Mutation trials on a nanobody against NusB

The target was transcription antitermination protein NusB: MAHPARRGGHPHARRSKARRLAMQALYQWQMNAAAPSEIIAQFEADDTVFRGVDRDYFERLVTEIIGRVDAIDALYAPDLDRPVEALDPVSRAILRLAAHELADHLEVPFRVVIDEAVTLARRFGPEKSHAYVNAVLDRLSRRLRAVEHGAG

The starting binder was a 122-residue nanobody (VHH): QVQLQESGGGLVQAGGSLRLSCAASGTISSYYRTGWYRQAPGKERELVASISSYGRLNYADSVKGRFTISRDNAKNTVYLQMNSLKPEDTAVYYCAVLDLGSGGRPGAYTYWGQGTQVTVSS

Backbone model:
Amino acid sequence: MAHPARRGGHPHARRSKARRLAMQALYQWQMNAAAPSEIIAQFEADDTVFRGVDRDYFERLVTEIIGRVDAIDALYAPDLDRPVEALDPVSRAILRLAAHELADHLEVPFRVVIDEAVTLARRFGPEKSHAYVNAVLDRLSRRLRAVEHGAG
Amino acid sequence: QVQLQESGGGLVQAGGSLRLSCAASGTISSYYRTGWYRQAPGKERELVASISSYGRLNYADSVKGRFTISRDNAKNTVYLQMNSLKPEDTAVYYCAVLDLGSGGRPGAYTYWGQGTQVTVSS
Repeated sequence: MAHPARRGGHPHARRSKARRLAMQALYQWQMNAAAPSEIIAQFEADDTVFRGVDRDYFERLVTEIIGRVDAIDALYAPDLDRPVEALDPVSRAILRLAAHELADHLEVPFRVVIDEAVTLARRFGPEKSHAYVNAVLDRLSRRLRAVEHGAG
Repeated sequence: QVQLQESGGGLVQAGGSLRLSCAASGTISSYYRTGWYRQAPGKERELVASISSYGRLNYADSVKGRFTISRDNAKNTVYLQMNSLKPEDTAVYYCAVLDLGSGGRPGAYTYWGQGTQVTVSS
């Protein structure tokens, strides 16, 4: 359960950085599968990278997603126009991260999940991939967060 | 098709306890997430508590420390233990499951029960 935000910190910014690092860890895992603990250790070996990062959130995202990747892929796969294996690796990592948050991190509003995912796609993904990511996650959020969308 | 049946609702005095049950036609432990939602008169439906297939728990802030969600795989049932009930907890309580296609719909879909009334009198 999330604690109240600490004075002088920006919990959204610390979690945004955690999401970016988690996406990069997932990308690495997709290319060179290793145990989650090994990937986390490689990333955390450089303490300067984790300055201002919600380290616990990063570790939870990486561990939870890798440990449940088949179930997470089943969440968004029906909304794709291609198989999961045909996605570019950056978009696949972003969709895995965002689908996981939509399904399991119910304390995070769906708009925040989608906005963060689109931001990552604009920064790191292929041209126009952000529009594809947005469309997939909008459809998925209507199924996973129907109450939050006001559909009944 | 996934069918859900809630039970255990009723009238209780403030400070009392109730235990809600939700039975499912499919295997409860295989749903991606099972949860309890509630809707008070004139209010939007809200999450109360959820449990994932891997045991991840979520609780609304308003019920933390008072309500406990649990799952009994042998009885194929999910429970909501409601202690220290307040008049503000009065609502229709709905069981819901997030299914990944075992109910015949492609992809993720949420199935809802019919609801059970909980009324807490002061």

Residues were numbered sequentially along each chain, not by an antibody scheme. The site was mostly helical. Target Ala71, Leu75, Ala103, Leu144 and Val147 offered nonpolar surface, flanked by charged Glu64, Arg68, Asp104 and Arg143 and by a loop carrying His105, Leu106 and Glu107. The nanobody met it with all three CDR loops and several framework residues. All structures and binding outcomes came from prediction, and none was measured.

Trial 1 tested Asn58Tyr in CDR2, where the asparagine lay against target Leu106. With this mutation, the complex was predicted to be more stable than with the starting binder, and the variant became the running best. The tyrosine kept the Leu106 contact and also reached target Glu107, probably covering this loop with more nonpolar surface than a small amide could.

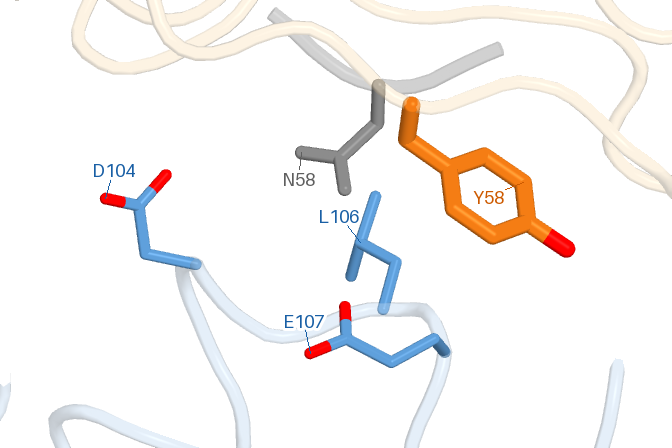
Asn58Tyr is shown with the old side chain in gray, the new one in orange, and target Asp104, Leu106 and Glu107 in blue. Throughout, dashed lines are the polar contacts of just the one model drawn; the text goes by what most predictions agree on, which may be fewer bonds.

Trial 2 tested Arg33Leu in CDR1. The arginine hydrogen-bonded to the backbone of target Ala103 and rested on target Leu106. Predicted binding showed a large loss relative to the running best, and the mutation was dropped. The variant could not be placed reliably on the target, so its contacts were unknown. A leucine side chain cannot donate a hydrogen bond to a backbone carbonyl, which may explain the loss.

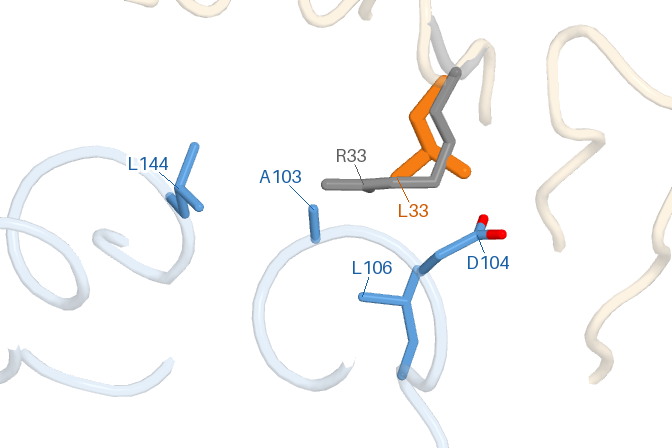
Arg33Leu is laid onto the earlier design's pose, beside target Ala103, Asp104, Leu106 and Leu144.

Trial 3 made Arg56Ser in CDR2. This arginine formed a salt bridge with target Glu107 and hydrogen bonds to target His105 and the Asp104 backbone, while lying near the like charge of target Arg60. The variant's computed affinity decreased sharply, so Arg56 stayed. No dependable binding geometry emerged. Serine was probably too short to span these polar partners, and any relief from repulsion by Arg60 did not seem to compensate.

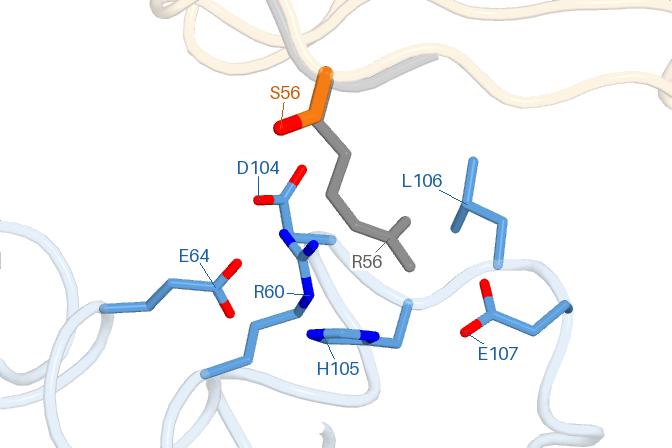
Arg56Ser is laid onto the earlier design's pose, among target Arg60, Glu64, Asp104, His105 and Glu107.

Trial 4 introduced Gly107Glu in CDR3, where the glycine only grazed target Pro78. According to the prediction, the binder was about as good at holding the target as before, and the running best was unchanged. The glutamate lay against target Pro78 and Arg143, but these added contacts brought no clear benefit.

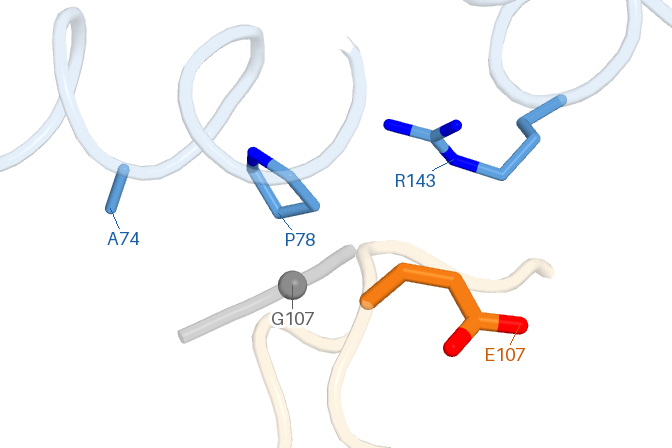
Gly107Glu is shown with target Ala74, Pro78 and Arg143.

Trial 5 combined Arg33Lys and Tyr54Trp. Binder Arg33 held the target's Ala103 backbone and touched Leu106, while Tyr54 in CDR2 leaned on target Arg68 and hydrogen-bonded to it. With both mutations, the complex was expected to be far less stable, and neither was kept. The placement of the variant was too uncertain to give contacts. Either mutation could have disrupted a hydrogen bond, and this trial could not separate them.

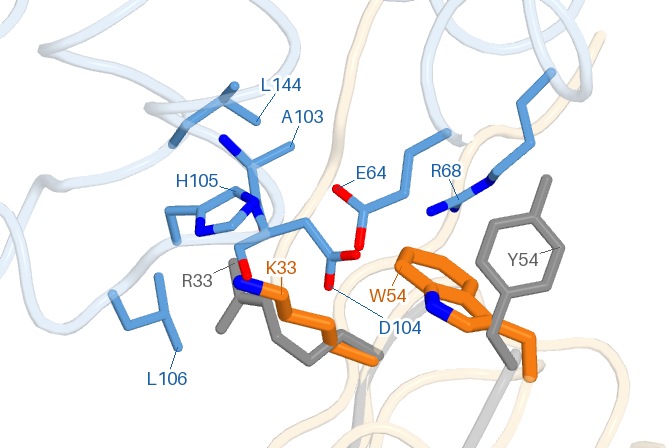
Arg33Lys and Tyr54Trp are laid onto the earlier design's pose, with target Glu64, Arg68, Ala103, Asp104 and Leu106.

Trial 6 tested Ser52Asn in CDR2, where the serine made only marginal contact with target Asp104. Modelled binding showed a loss relative to the running best, and the serine was retained. The asparagine gained a hydrogen bond to Asp104, so the contacts did not explain the result. The larger amide may have been awkward to accommodate.

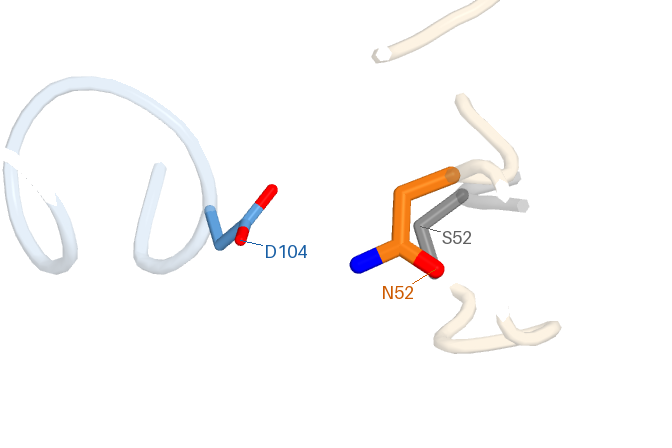
Ser52Asn is shown beside target Asp104.

Trial 7 made Tyr58Leu, replacing the ring that lay on target Leu106 and Glu107. The variant's predicted affinity increased, and it became the running best. Leucine touched the same two residues. Elsewhere, binder Tyr32 gained a hydrogen bond to target His100, and binder Arg33 gained one to the target's Leu102 backbone along with contact with Ala103. Binder Arg56 lost its salt bridge to target Glu107. A fully nonpolar side chain may have suited Leu106 better, although the neighboring adjustments could also have contributed.

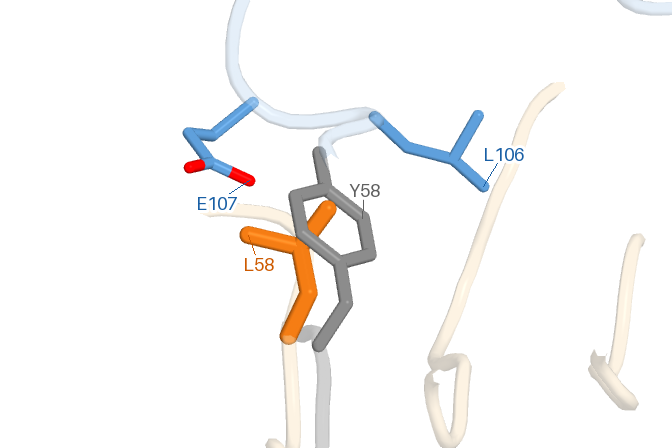
Tyr58Leu is shown with target Leu106 and Glu107.

Trial 8 tested Tyr32Phe in CDR1. The tyrosine sat against target Arg68, Leu75, Ala103 and Asp104 and hydrogen-bonded to His100. According to the prediction, the mutation made the binder better at holding the target, and it was carried forward. Phenylalanine contacted target Arg68, Ala71, Leu75 and Ala103. Binder Arg56 gained packing against target His105, and binder Leu100 moved from target Ala71 and Leu75 to Ala74. This largely nonpolar patch probably favored a ring without a hydroxyl, whose hydrogen bond may not have repaid the cost of leaving water.

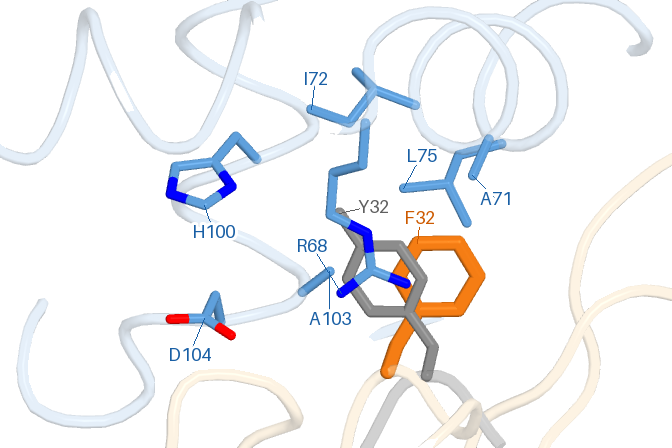
Tyr32Phe is shown among target Arg68, Ala71, Leu75, His100, Ala103 and Asp104.

Trial 9 paired Ser30Thr with Arg33Lys, both in CDR1. Ser30 just brushed target Arg68. Arg33 by then hydrogen-bonded to the backbones of target Leu102, Ala103 and Leu144, touched Leu106 and lay near the like charge of Arg145. With this pair, the complex was predicted to be much less stable, and the running best stood. No trustworthy pose was found. Arg33Lys, shared with trial 5, was the likelier cause, but neither trial isolated it.

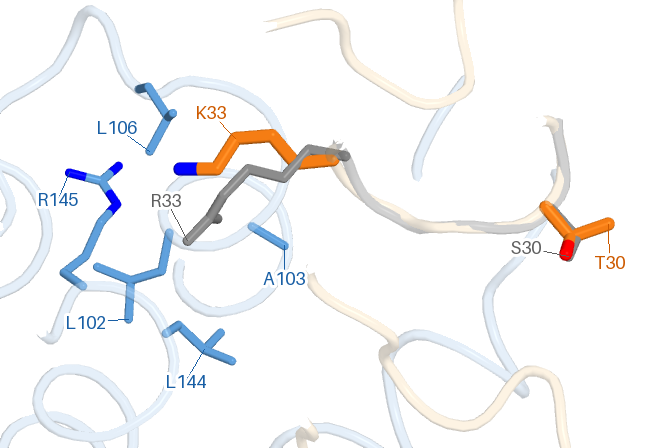
Ser30Thr and Arg33Lys are laid onto the earlier design's pose, with target Leu102, Ala103, Leu106, Leu144 and Arg145.

Trial 10 combined Phe32Tyr and Leu58Ala. Phe32 contacted target Arg68, Ala71, Leu75 and Ala103, and Leu58 covered target Leu106 and Glu107. Computed binding fell far below that of the running best, and both mutations were discarded. Tyrosine kept the ring's partners, whereas alanine lost Leu106 and scarcely reached Glu107. Trial 8 had shown a smaller predicted penalty for the tyrosine alone, so trimming the nonpolar side chain at position 58 probably added to the loss.

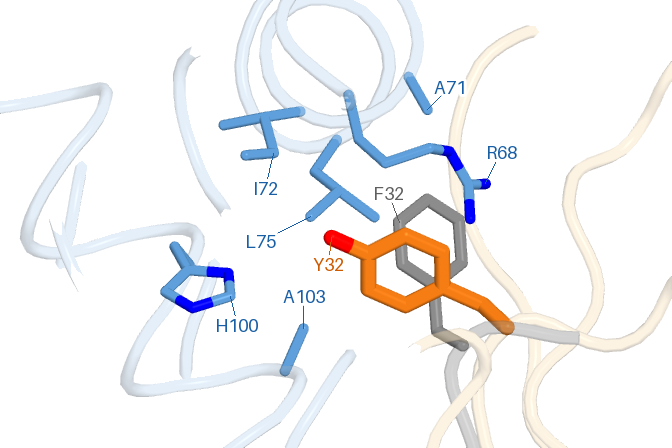
Phe32Tyr is shown among target Arg68, Ala71, Leu75, His100 and Ala103.

Trial 11 combined Ser53Trp in CDR2 with Gly107Glu. The serine hydrogen-bonded to target Arg68, and the glycine lightly touched target Ala74 and Pro78. The variant's predicted affinity increased, and both mutations entered the running best. Trp53 lay against Arg68 and made a backbone hydrogen bond to target Asp104. The binder's new Glu107 contacted target Pro78 and Arg143, though near the like charge of Asp79. Binder Tyr54 also gained contact with target Asp104, and binder Tyr109 with Arg143, while binder Phe32 lost target Ala103. An indole can pack well against arginine, and Gly107Glu alone had changed little on an earlier design. Trp53 was never tested alone, however, so the gain could only be assigned to the pair.

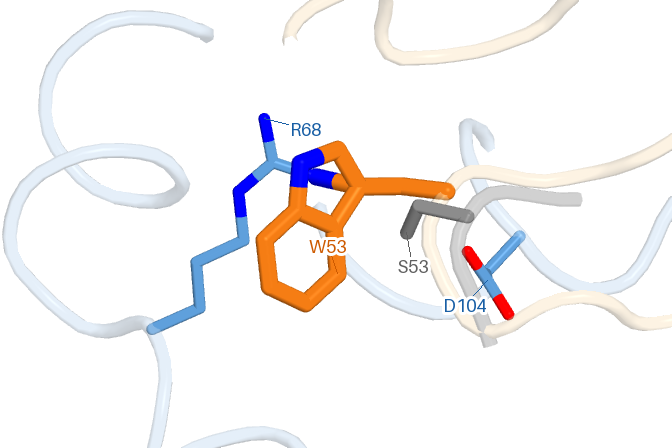
Ser53Trp is shown with target Arg68 and Asp104.

Trial 12 tested Arg33Ser. The arginine still bonded to the backbones of target Leu102, Ala103 and Leu144 and rested on Leu106. According to the prediction, the mutation made the binder far worse at holding the target, and it was rejected. The variant had no well-defined position on NusB. Serine can donate a hydrogen bond, but it presumably lacked the reach to bridge these two target segments.

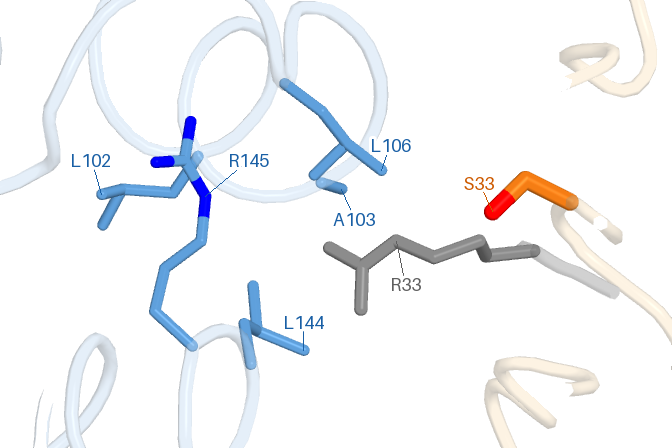
Arg33Ser is shown with target Leu102, Ala103, Leu106, Leu144 and Arg145.

Trial 13 made Ser52Val. In the running best, this serine sat against target Asp104 and hydrogen-bonded to it. With valine, the complex was expected to be far less stable, so Ser52 remained. The valine touched target Leu106 instead, and the nanobody shifted on the site. Binder Phe32 left target Arg68 and Ala71 for Ala103 and Leu144, and binder Arg33 lost its bond to the target's Leu102 backbone. A branched, nonpolar side chain probably fitted poorly where a small hydroxyl had met the aspartate.

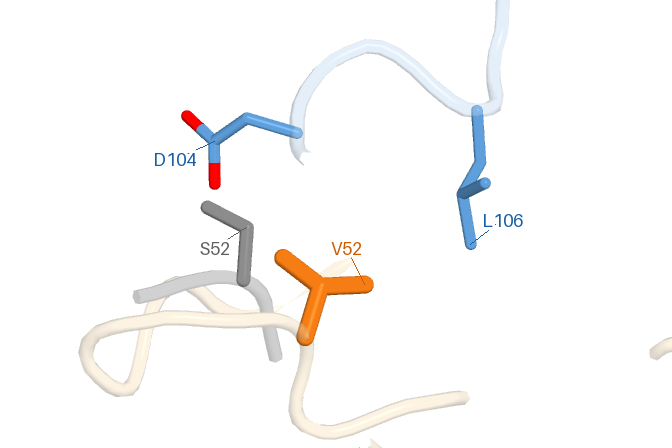
Ser52Val is shown with target Asp104 and Leu106.

Trial 14 tested Arg33Lys alone, at the residue linking the backbones of target Leu102, Ala103 and Leu144. Predicted binding showed a large loss relative to the running best, which kept its arginine. Again the binder could not be placed with confidence. Lysine preserves the positive charge, so the position apparently depended on the flat guanidinium group, which can donate hydrogen bonds across a wider span. This mutation could have been enough to account for trials 5 and 9, leaving the effects of Tyr54Trp and Ser30Thr unknown.

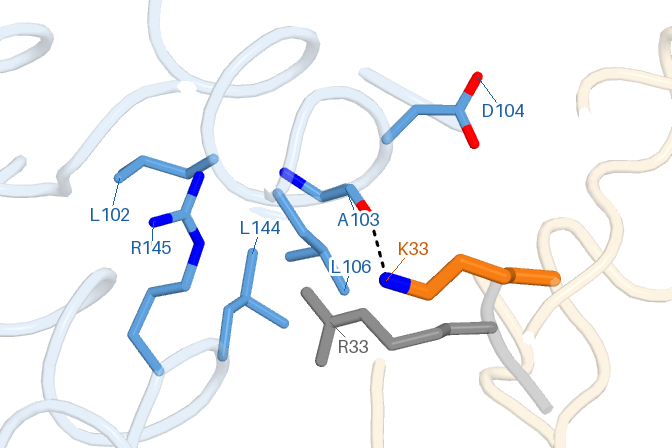
Arg33Lys is shown with target Leu102, Ala103, Asp104, Leu106, Leu144 and Arg145.

Trial 15 introduced Leu58Phe, where leucine lay over target Leu106 and Glu107. The variant's modelled affinity was roughly maintained, and leucine stayed in the running best. Phenylalanine touched the same residues. The surface seemed to accept either an aliphatic or an aromatic group, with no evident reward for bulk beyond leucine.

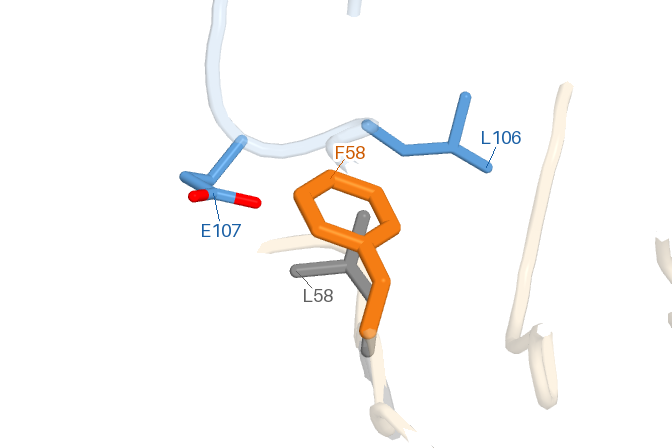
Leu58Phe is shown beside target Leu106 and Glu107.

Trial 16 tested Phe32Met, where the ring spanned target Arg68, Ala71 and Leu75. According to the prediction, the binder became worse at holding the target, and the mutation was not kept. Methionine retained only Leu75. Hydrogen bonds from binder Arg56 to target His105 and from the binder's Ala108 backbone to target Arg143 also disappeared. Nonpolar character alone seemed insufficient, probably because a flexible chain covered the patch less fully than a rigid ring.

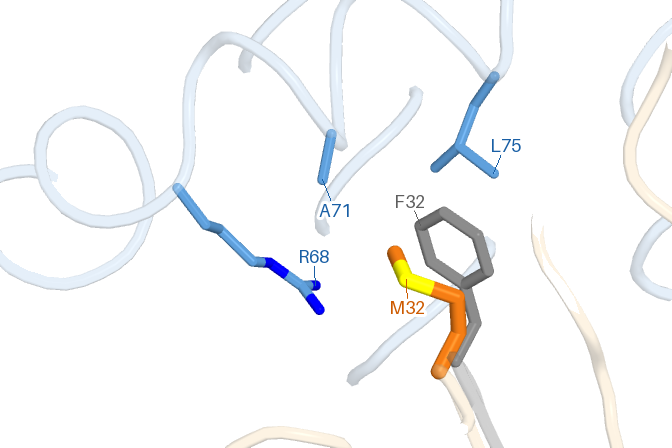
Phe32Met is shown with target Arg68, Ala71 and Leu75.

Trial 17 made Leu98Gln in CDR3, where the leucine pressed against target Leu144. With glutamine, the complex was predicted to be much less stable, and Leu98 was retained. The modelled arrangement was too uncertain to read. A polar amide likely spoiled the hydrophobic contact between the two leucines, though an effect on the shape of CDR3 was also possible.

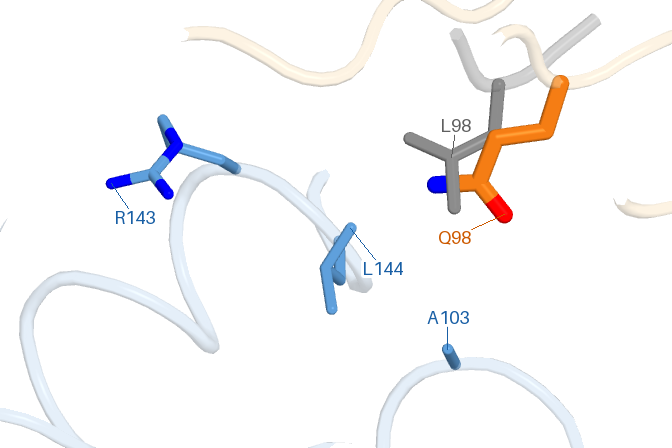
Leu98Gln is shown with target Ala103, Arg143 and Leu144.

Trial 18 returned to Ser52Asn, now in a design whose serine both touched and hydrogen-bonded to target Asp104. Computed binding showed a large loss, and the running best was unchanged. Asparagine still touched Asp104 but made no hydrogen bond to it. Binder Trp53 lost its backbone bond to Asp104, and binder Tyr54 lost contact with target His100 and Asp104. The penalty exceeded that of trial 6, perhaps because CDR2 now fitted more closely around Asp104 and had less room for a larger residue.

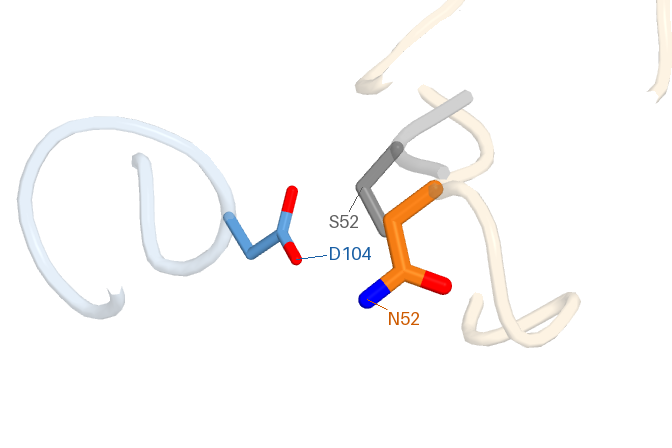
Ser52Asn is shown next to target Asp104.

The best design overall was the one from trial 11, carrying Tyr32Phe, Ser53Trp, Asn58Leu and Gly107Glu relative to the start. It was predicted to bind far better than the starting nanobody, and its interface was modelled with confidence.

Its sequence was: QVQLQESGGGLVQAGGSLRLSCAASGTISSYFRTGWYRQAPGKERELVASISWYGRLLYADSVKGRFTISRDNAKNTVYLQMNSLKPEDTAVYYCAVLDLGSGGRPEAYTYWGQGTQVTVSS

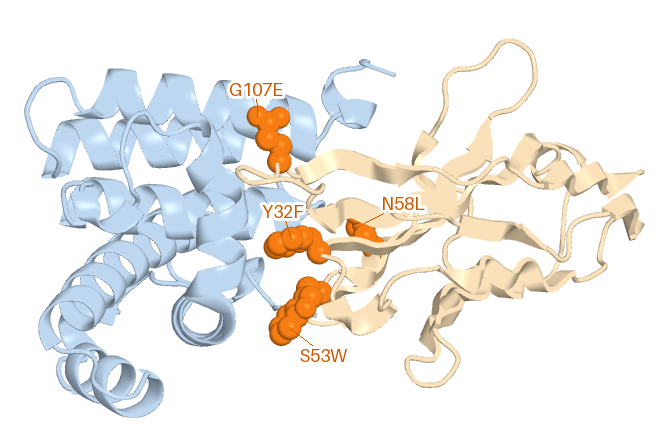
The whole final complex is shown with the target in pale blue, the binder in pale orange, and the side chains that differ from the start as orange spheres.

Taken together, the predictions favored a binder with precise polar contacts to the target stretch from Leu102 to His105. They called for arginine at binder position 33, bonding to the backbones of target Leu102, Ala103 and Leu144. They also favored arginine at 56, reaching target Glu64, Asp104 and His105, and a small serine at 52 against Asp104.

Around these contacts, the predictions favored nonpolar side chains: phenylalanine at binder position 32 on target Arg68, Ala71 and Leu75, leucine or phenylalanine at 58 on target Leu106 and Glu107, and leucine at 98 on target Leu144. Binder Trp53 and Glu107, facing target Arg68 and Arg143 respectively, were favored as a pair. The predictions argued against leucine, serine or even lysine at 33, serine at 56, asparagine or valine at 52, tyrosine or methionine at 32, glutamine at 98, and probably any small side chain at 58.